# Fitting a helical minibinder to a bacterial methyltransferase

How can a small protein cover a patch of methionines and alanines while satisfying the charged side chains along its rim? That is the problem posed by this site on bacterial 3-demethylubiquinone-9 3-methyltransferase. All structures and binding outcomes here are computed predictions, and none comes from an assay.

Target sequence: MTIQKITPFLWYSTEAEEAAAFYAGIFPNSRVVRVTAVSGTGGTRMVEFELFGQPFIAMSHPRTETFNHAISLMINCGDQAELDRYWSALLEYGGSADGCGWVRDRYGVSWQIVPDELIPMMADRDEVKAARVAAAMMQMTKFDVAALKAAYAGTAG

Starting binder: MEEEEEEEEEEEEKALKEFFRMLVKIANSSGSIEDAKKQLKELYEEISKDKKFSEAIKAFLKNLLDANEPAFMMFLWLLRIRFYRIREDSR

Predicted starting complex, target first:
């Protein structure tokens, strides 16, 4: 694994290898690179993995801290099919949704599954178009690209 | 008949635009989640008294006030990004 200036380091209680394999099965260009048992630590495991070709490290070690919404991983999706795939997979087996594209996986990690088009639509100089998109998104749990586009165009019912 | 419908639509769009400007102002002037929610509650009371704002606008603001913290912060972030980007373009 190539050493990066910034490498996300995720601390799990026991699930680091399981979680890394789970994510690698969902996201393209993703894989578990190496699992290392750290000597002298009573079973600490380090998992080097890649998501979307980017290096990550996960650690399994007893902890009192848990994941929360203060940190999240945002995935920018190019179309509805990609968005649906990641959304459904992250929710599976005990995940939960928090609205406006937020999903928490079964390990407690927070993800934001966001369409590429959202920010440009919200930043449009036409305030009415941006306001309609804002109103539509506020009612969404999973983002619906067609519904956002319809709101943007003024053709939503 | 058609002219009355077009004028009504223009009035609705004008009200939505005014409402959205107030939301953007709150998002960019608030110093905390608590402050933002306080200002949004005051806005809700003001909007509820004014007939030019539709029930859809009132429902939108109610949904925002009832949103959990991640959803609420996502919305504020998008409003702040919009403000920043439009300001850069305008010089």
């Amino acid at each position: 694994m190539t050493i990066q200036k910034i490498t996300p380091f995720l601390w799990y209680s026991t699930e680091a290898e399981e979680a890394a394999a789970f994510y690698a099965g969902i996201f393209p260009n993703s894989r578990v690179v190496r699992v290392t048992a750290v000597s002298g630590t009573g079973g600490t495991r380090m998992v080097e993995f890649e998501l979307f070709g980017q290096p990550f490290i996960a650690m399994s070690h007893p902890r009192t801290e848990t994941f929360n919404h203060a940190i999240s991983l945002m995935i920018n999706c190019g179309d509805q099919a990609e968005l649906d795939r990641y959304w459904s997979a992250l929710l599976e087996y005990g995940g939960s949704a928090d609205g406006c594209g937020w999903v928490r996986d079964r390990y407690g990690v927070s993800w934001q599954i966001v369409p590429d088009e959202l920010i440009p639509m919200m930043a449009d100089r036409d305030e009415v178009k941006a306001a309609r998109v804002a109103a539509a998104m506020m009612q969404m749990t999973k983002f619906d690209v067609a519904a956002l586009k319809a709101a943007y165009a003024g053709t939503a019912g | 008949m058609e002219e009355e419908e077009e004028e009504e639509e223009e009035e609705e769009e004008k009200a939505l635009k005014e409402f959205f400007r107030m939301l953007v102002k709150i998002a960019n002037s608030s110093g905390s989640i608590e402050d933002a929610k306080k200002q949004l509650k005051e806005l809700y009371e003001e909007i509820s008294k004014d007939k030019k704002f539709s029930e859809a606008i009132k429902a939108f603001l109610k949904n925002l006030l009832d949103a959990n913290e991640p959803a609420f912060m996502m919305f504020l972030w998008l409003l702040r990004i919009r403000f920043y980007r439009i300001r850069e373009d305008s010089r």

Each round makes changes to the template, the best binder so far, and is compared with it.

## Helix 1 and the approach to helix 4

Q: Does Phe20→Tyr/Arg21→Lys/Leu79→Gly reduce the binder's predicted affinity?

A: Yes, it seems to fall sharply, and the variant cannot be placed reliably. In the template, Phe20 covers the target's Ala130 and Ala131, while Arg21 forms a salt bridge with its Glu127. A hydroxyl may suit those alanines poorly, and glycine may loosen helix 4.

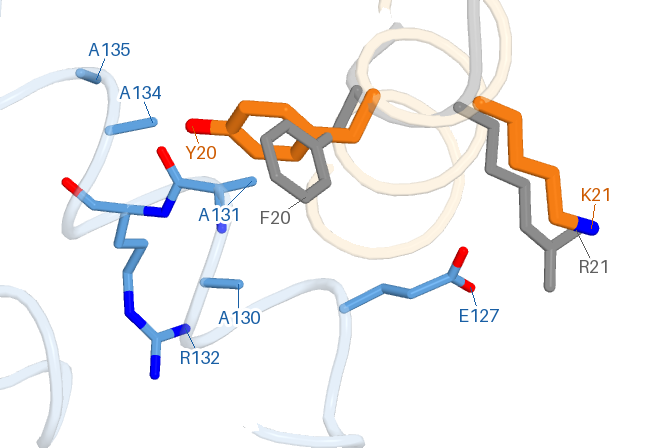
Phe20→Tyr/Arg21→Lys laid onto the template's pose near target Glu127, Ala130 and Ala131, with old side chains gray, new ones orange and target residues blue. The close-ups each come from a single predicted structure, whose polar contacts are dashed; the text goes by what most predictions agree on, which may be fewer bonds.

Q: How does Phe20→Met/Ala67→Ser/Ala71→Thr compare with the template in predicted affinity?

A: It falls short, with an uncertain binding position. Methionine lacks Phe20's flat ring, which may matter against the target's alanines. The other changes add hydroxyls where loop residue Ala67 grazes target Met138 and Ala71 meets target Cys100.

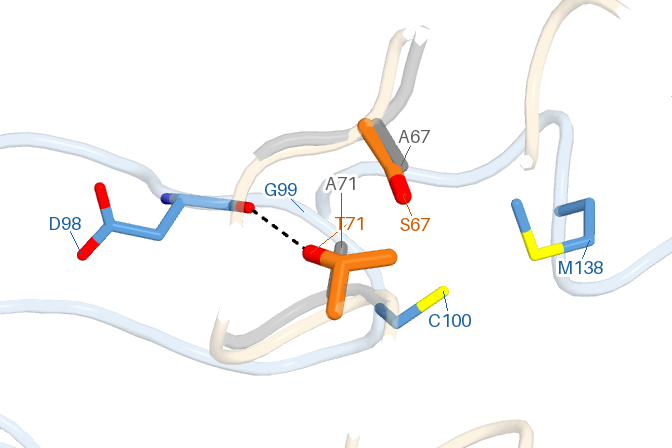
Ala67→Ser/Ala71→Thr beside target Asp98, Cys100 and Met138.

## Helices 3 and 4 along the nonpolar patch

Q: What is the expected affinity change for Glu13→Trp/Leu78→Arg/Arg82→Ile?

A: A large decrease, with no dependable model of the complex. Leu78 lies against the target's Leu118, Met122 and Met137, where burying a charge is probably costly. The other changes remove the groups behind Glu13's salt bridge to target Arg132 and Arg82's hydrogen bonds to the target backbone.

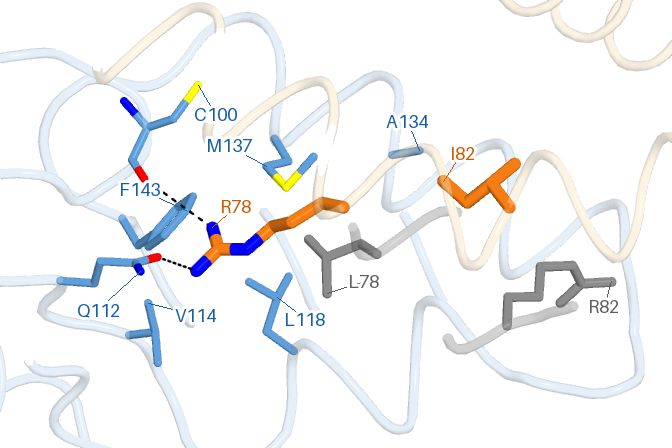
Leu78→Arg/Arg82→Ile, with target Leu118, Ala134 and Met137.

Q: If Leu78→Ile/Arg85→Lys/Asp89→Asn were the only difference from the template, would predicted binding remain the same?

A: No, it would drop steeply, and the fit becomes uncertain. Isoleucine is as nonpolar as leucine but branches nearer the backbone, so shape may matter at position 78. Asparagine also gives up Asp89's charge pairing with target Arg125.

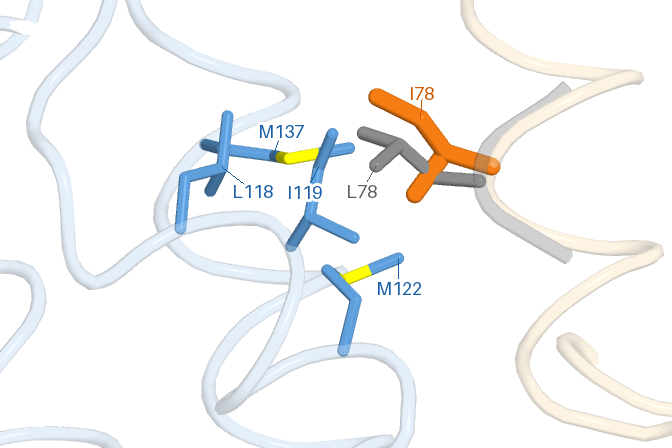
Leu78→Ile among target Leu118, Ile119, Met122 and Met137.

Q: True or false: Pro70→Lys/Trp77→Tyr would boost predicted affinity.

A: False; it goes down, and no convincing arrangement emerges. Pro70, at the start of helix 4, rests against the target's His69 and Trp102, with a backbone hydrogen bond to the latter. Trp77 covers the target's Met74 and Ile119. Flexible lysine and the smaller tyrosine may fit these surfaces less well.

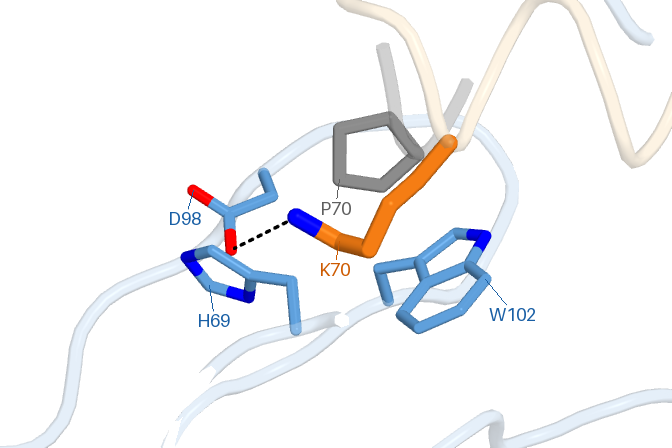
Pro70→Lys near target His69, Asp98 and Trp102.

Q: Would Phe60→Tyr/Leu64→Ala/Leu78→Gln make a stronger or a weaker candidate?

A: Much weaker, the prediction suggests, with its placement unresolved. On helix 3, Phe60 spans the target's Ala134, Ala135 and Met138, and Leu64 also touches Met138. Shortening one side chain and making the others more polar probably erodes hydrophobic contact.

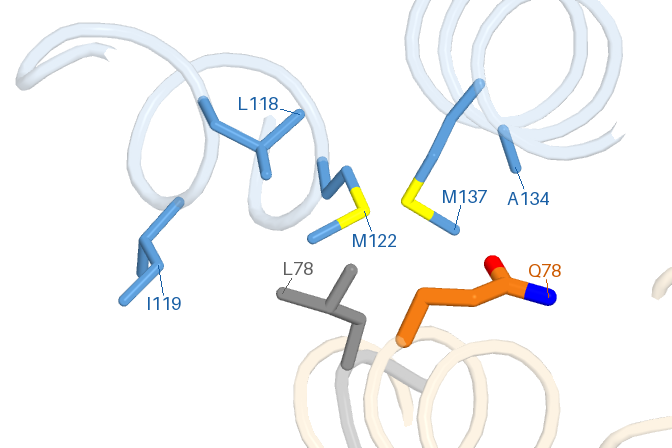
Leu78→Gln facing target Leu118, Met122 and Met137.

## Around the target's charged loop

Q: Does Glu55→Pro/Leu64→Val/Arg82→His reduce predicted affinity?

A: No, it seems to rise greatly, and this variant becomes the template. His82 keeps arginine's hydrogen bonds to the backbone of target Met122 and Asp124, with less surrounding contact. Val64 still meets target Met138, and position 55 on helix 3 makes no lasting target contact before or after. Phe20 now reaches target Glu127, while Phe75 leaves target Ala134. These shifts do not explain so large a gain, and no single change can be credited.

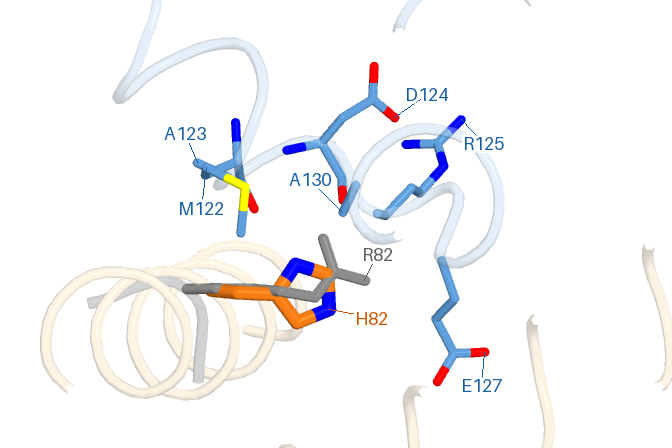
Arg82→His beside target Met122, Asp124 and Glu127.

Q: How does Leu16→Ile/His82→Arg/Arg85→Asn compare with the new template in predicted affinity?

A: It falls short. Arg82 keeps the backbone hydrogen bonds, but position 16 shifts from target Ala131 to Val128, and Asn85 only brushes the target's Ala123, which Arg85 covered. Lys17 and Ile86 also lose contact with target Glu127 and Arg125, respectively. A looser rim may be responsible.

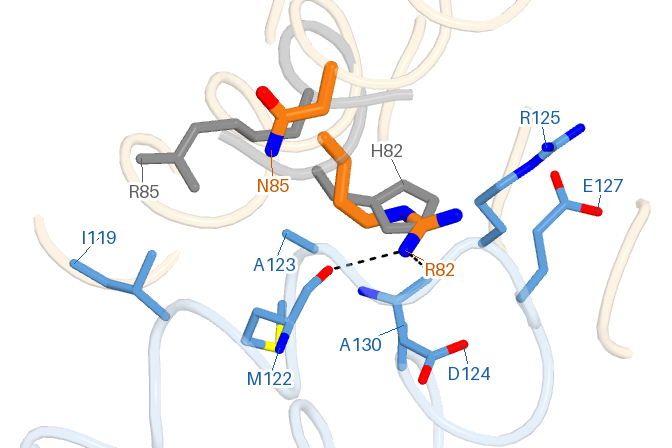
His82→Arg/Arg85→Asn near target Met122, Ala123 and Asp124.

Q: What is the expected affinity change for Lys17→Leu/Ile86→Val?

A: A large decrease. Leu17 touches the target's Glu127 and Val128, as lysine did, but offers no positive charge beside the acid. The shorter Val86 only skims target Arg125, which Ile86 lay against. Both losses may count, since new contacts from Phe20 to target Met122 and His82 to target Ala130 do not compensate.

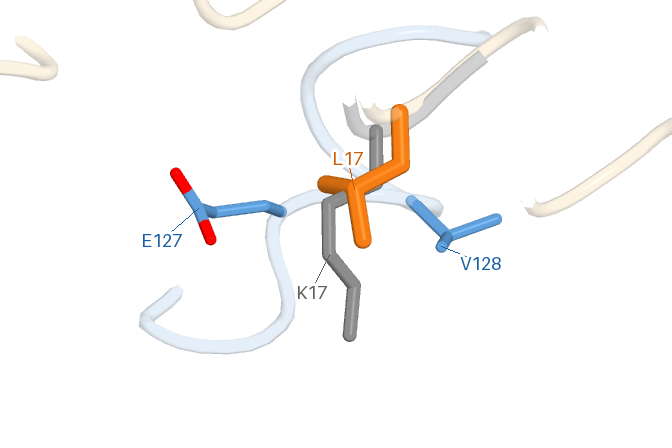
Lys17→Leu next to target Glu127 and Val128.

Q: If Phe75→Met/His82→Val were the only difference, would predicted binding remain the same?

A: No, it would decrease. Met75 extends phenylalanine's contact with target Met138 to Ala134 and Met137. Val82, however, touches target Met122 without histidine's hydrogen bonds, and Phe20 and Ile86 lose contacts at the rim. The missing hydrogen bonds plausibly outweigh the added nonpolar contact.

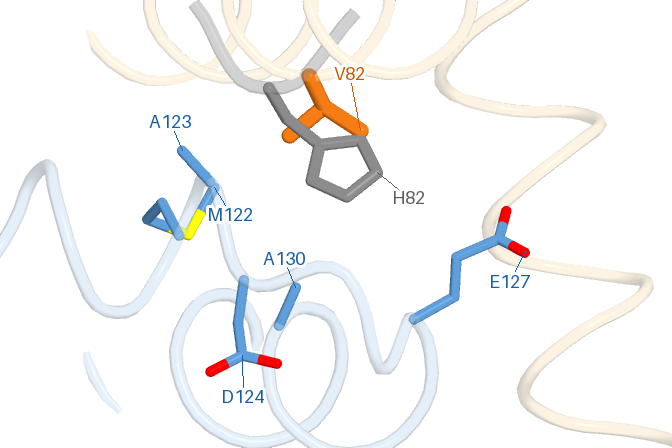
His82→Val by target Met122, Ala123 and Asp124.

## Ring side chains and their neighbors

Q: True or false: Arg21→Asn/Pro70→Ser/Leu78→Glu would boost predicted affinity.

A: False; it plunges, and the model cannot settle on a fit. Glutamate brings a charge to Leu78's oily surroundings, probably an expensive burial. The variant also gives up Arg21's salt bridge to target Glu127 and the proline ring against target Trp102.

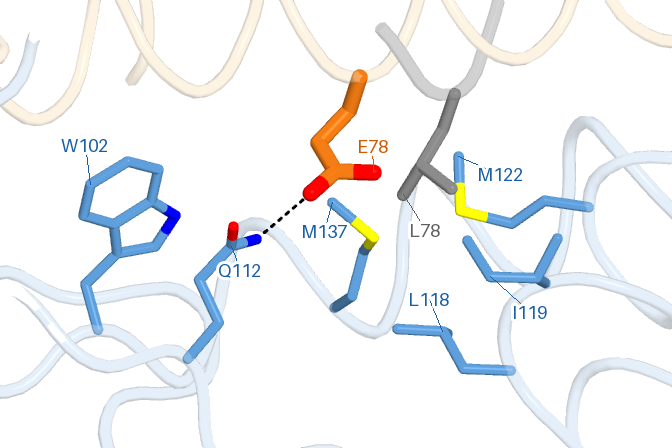
Leu78→Glu among target Leu118, Met122 and Met137.

Q: Would Phe60→Trp/Met74→Ile make a stronger or a weaker candidate?

A: Far weaker by prediction, with no trustworthy placement. The binder's Met74, on helix 4, reaches the target's Cys100, Val114 and Phe143. Both replacements are hydrophobic, so shape is the likelier problem: tryptophan may crowd the target's helix, and isoleucine lacks methionine's reach.

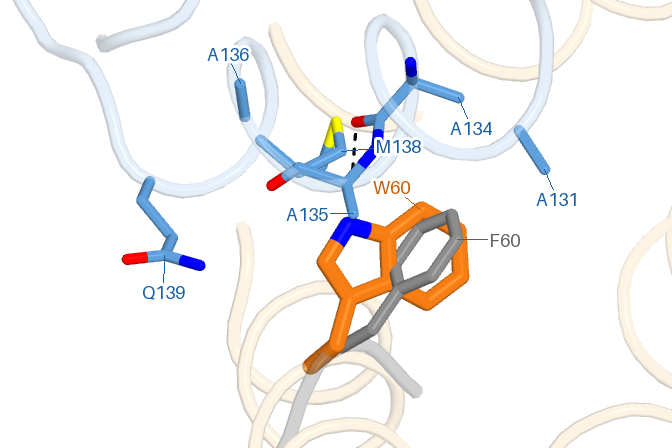
Phe60→Trp against target Ala134, Ala135 and Met138.

Q: Does Phe20→Asn/Val64→Ile/Phe75→Trp reduce predicted affinity?

A: Yes, it seems to fall heavily, leaving the binder's position in doubt. Small, polar asparagine is unlikely to replace Phe20's cover of the target's alanines. Val64 and Phe75 both touch target Met138, so enlarging them together may cause crowding.

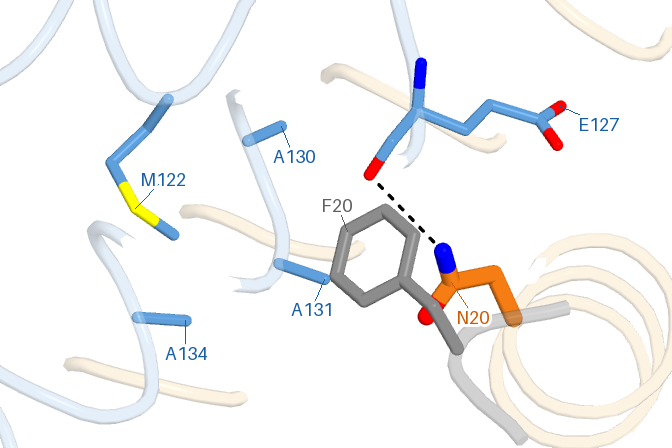
Phe20→Asn near target Glu127, Ala130 and Ala131.

Q: How does Phe20→Met/Ala71→Ser/Leu79→Phe compare with the template in predicted affinity?

A: It falls far short and has no reliable binding arrangement. Losing the ring at position 20 again accompanies a decline. Serine at Ala71's contact with target Cys100 could contribute, as could extra bulk where Leu79 only grazes target Met122.

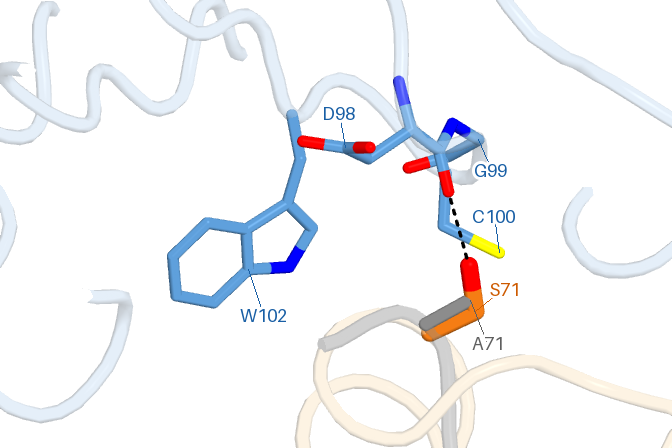
Ala71→Ser beside target Gly99 and Cys100.

## The edges of the site

Q: What is the expected affinity change for Lys17→Arg/Ala71→Gln?

A: An increase, and the variant becomes the template. Arg17 keeps lysine's contacts and adds salt bridges to the target's Asp126 and Glu127, a pair of acids suited to its broad, positive guanidinium group. Gln71 extends alanine's contact with target Cys100 to Gly99, although the binder's Asn68 loses some contact with target Asp98. Either change, or both, could account for the gain.

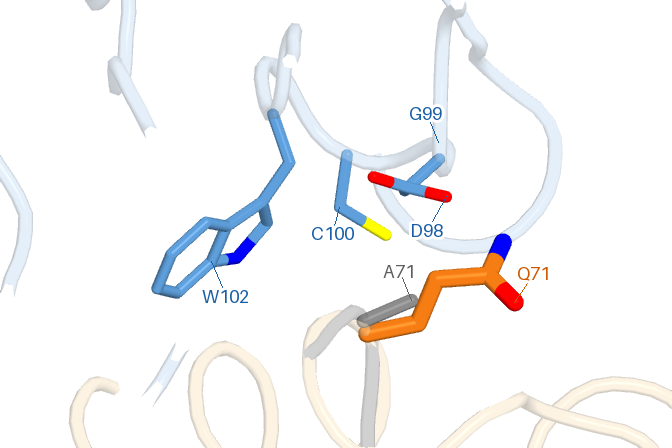
Ala71→Gln alongside target Asp98, Gly99 and Cys100.

Q: If Asn28→Val/Arg85→Glu were the only difference, would predicted binding remain the same?

A: Yes, roughly, so the template is kept. Position 28 on helix 1 has no persistent target contact in either form. Glu85 touches target Ala123 as arginine did, suggesting that charge matters little there. His82 loses a contact with target Glu127 at no evident cost.

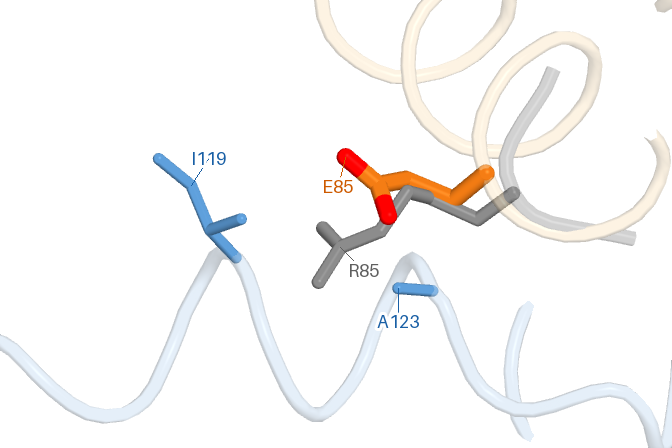
Arg85→Glu near target Ile119 and Ala123.

## The whole interface

The best design carries Lys17→Arg/Glu55→Pro/Leu64→Val/Ala71→Gln/Arg82→His. It is predicted to bind far better than the start, with a confidently modelled interface.

Final binder: MEEEEEEEEEEEEKALREFFRMLVKIANSSGSIEDAKKQLKELYEEISKDKKFSPAIKAFLKNVLDANEPQFMMFLWLLRIHFYRIREDSR

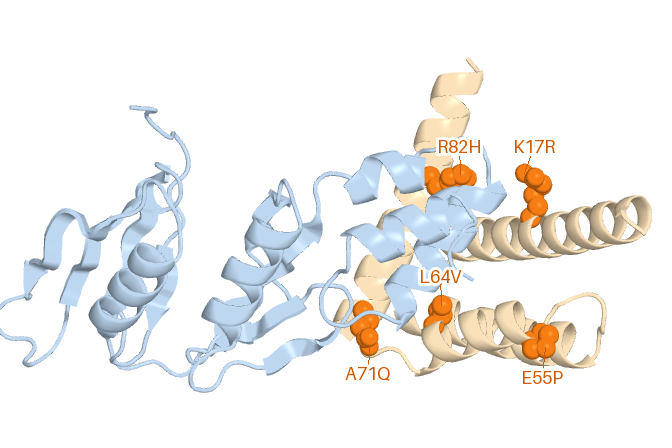
The final complex, with the target pale blue, the binder pale orange and side chains that differ from the start as orange spheres.

The predictions favor a closely fitted nonpolar core. That means Leu78 against the target's Leu118, Met122 and Met137, phenylalanines at 20 and 60 over its alanines, and Val64 and Phe75 at its Met138. The binder's Pro70, Met74 and Trp77 extend this surface, and Gln71 reaches target Gly99 and Cys100.

At the rim, they favor arginines at 17 and 21 facing the target's acids, Ile86 and Asp89 at its Arg125, and a hydrogen-bond donor at 82, histidine in the best design, for its backbone. Position 85 appears to accept either charge.

They disfavor polar or charged residues at 78, reshaping Leu78 or the phenylalanines, and purely nonpolar side chains at 17 or 82. Because every round combines changes, each preference for a single position remains an inference.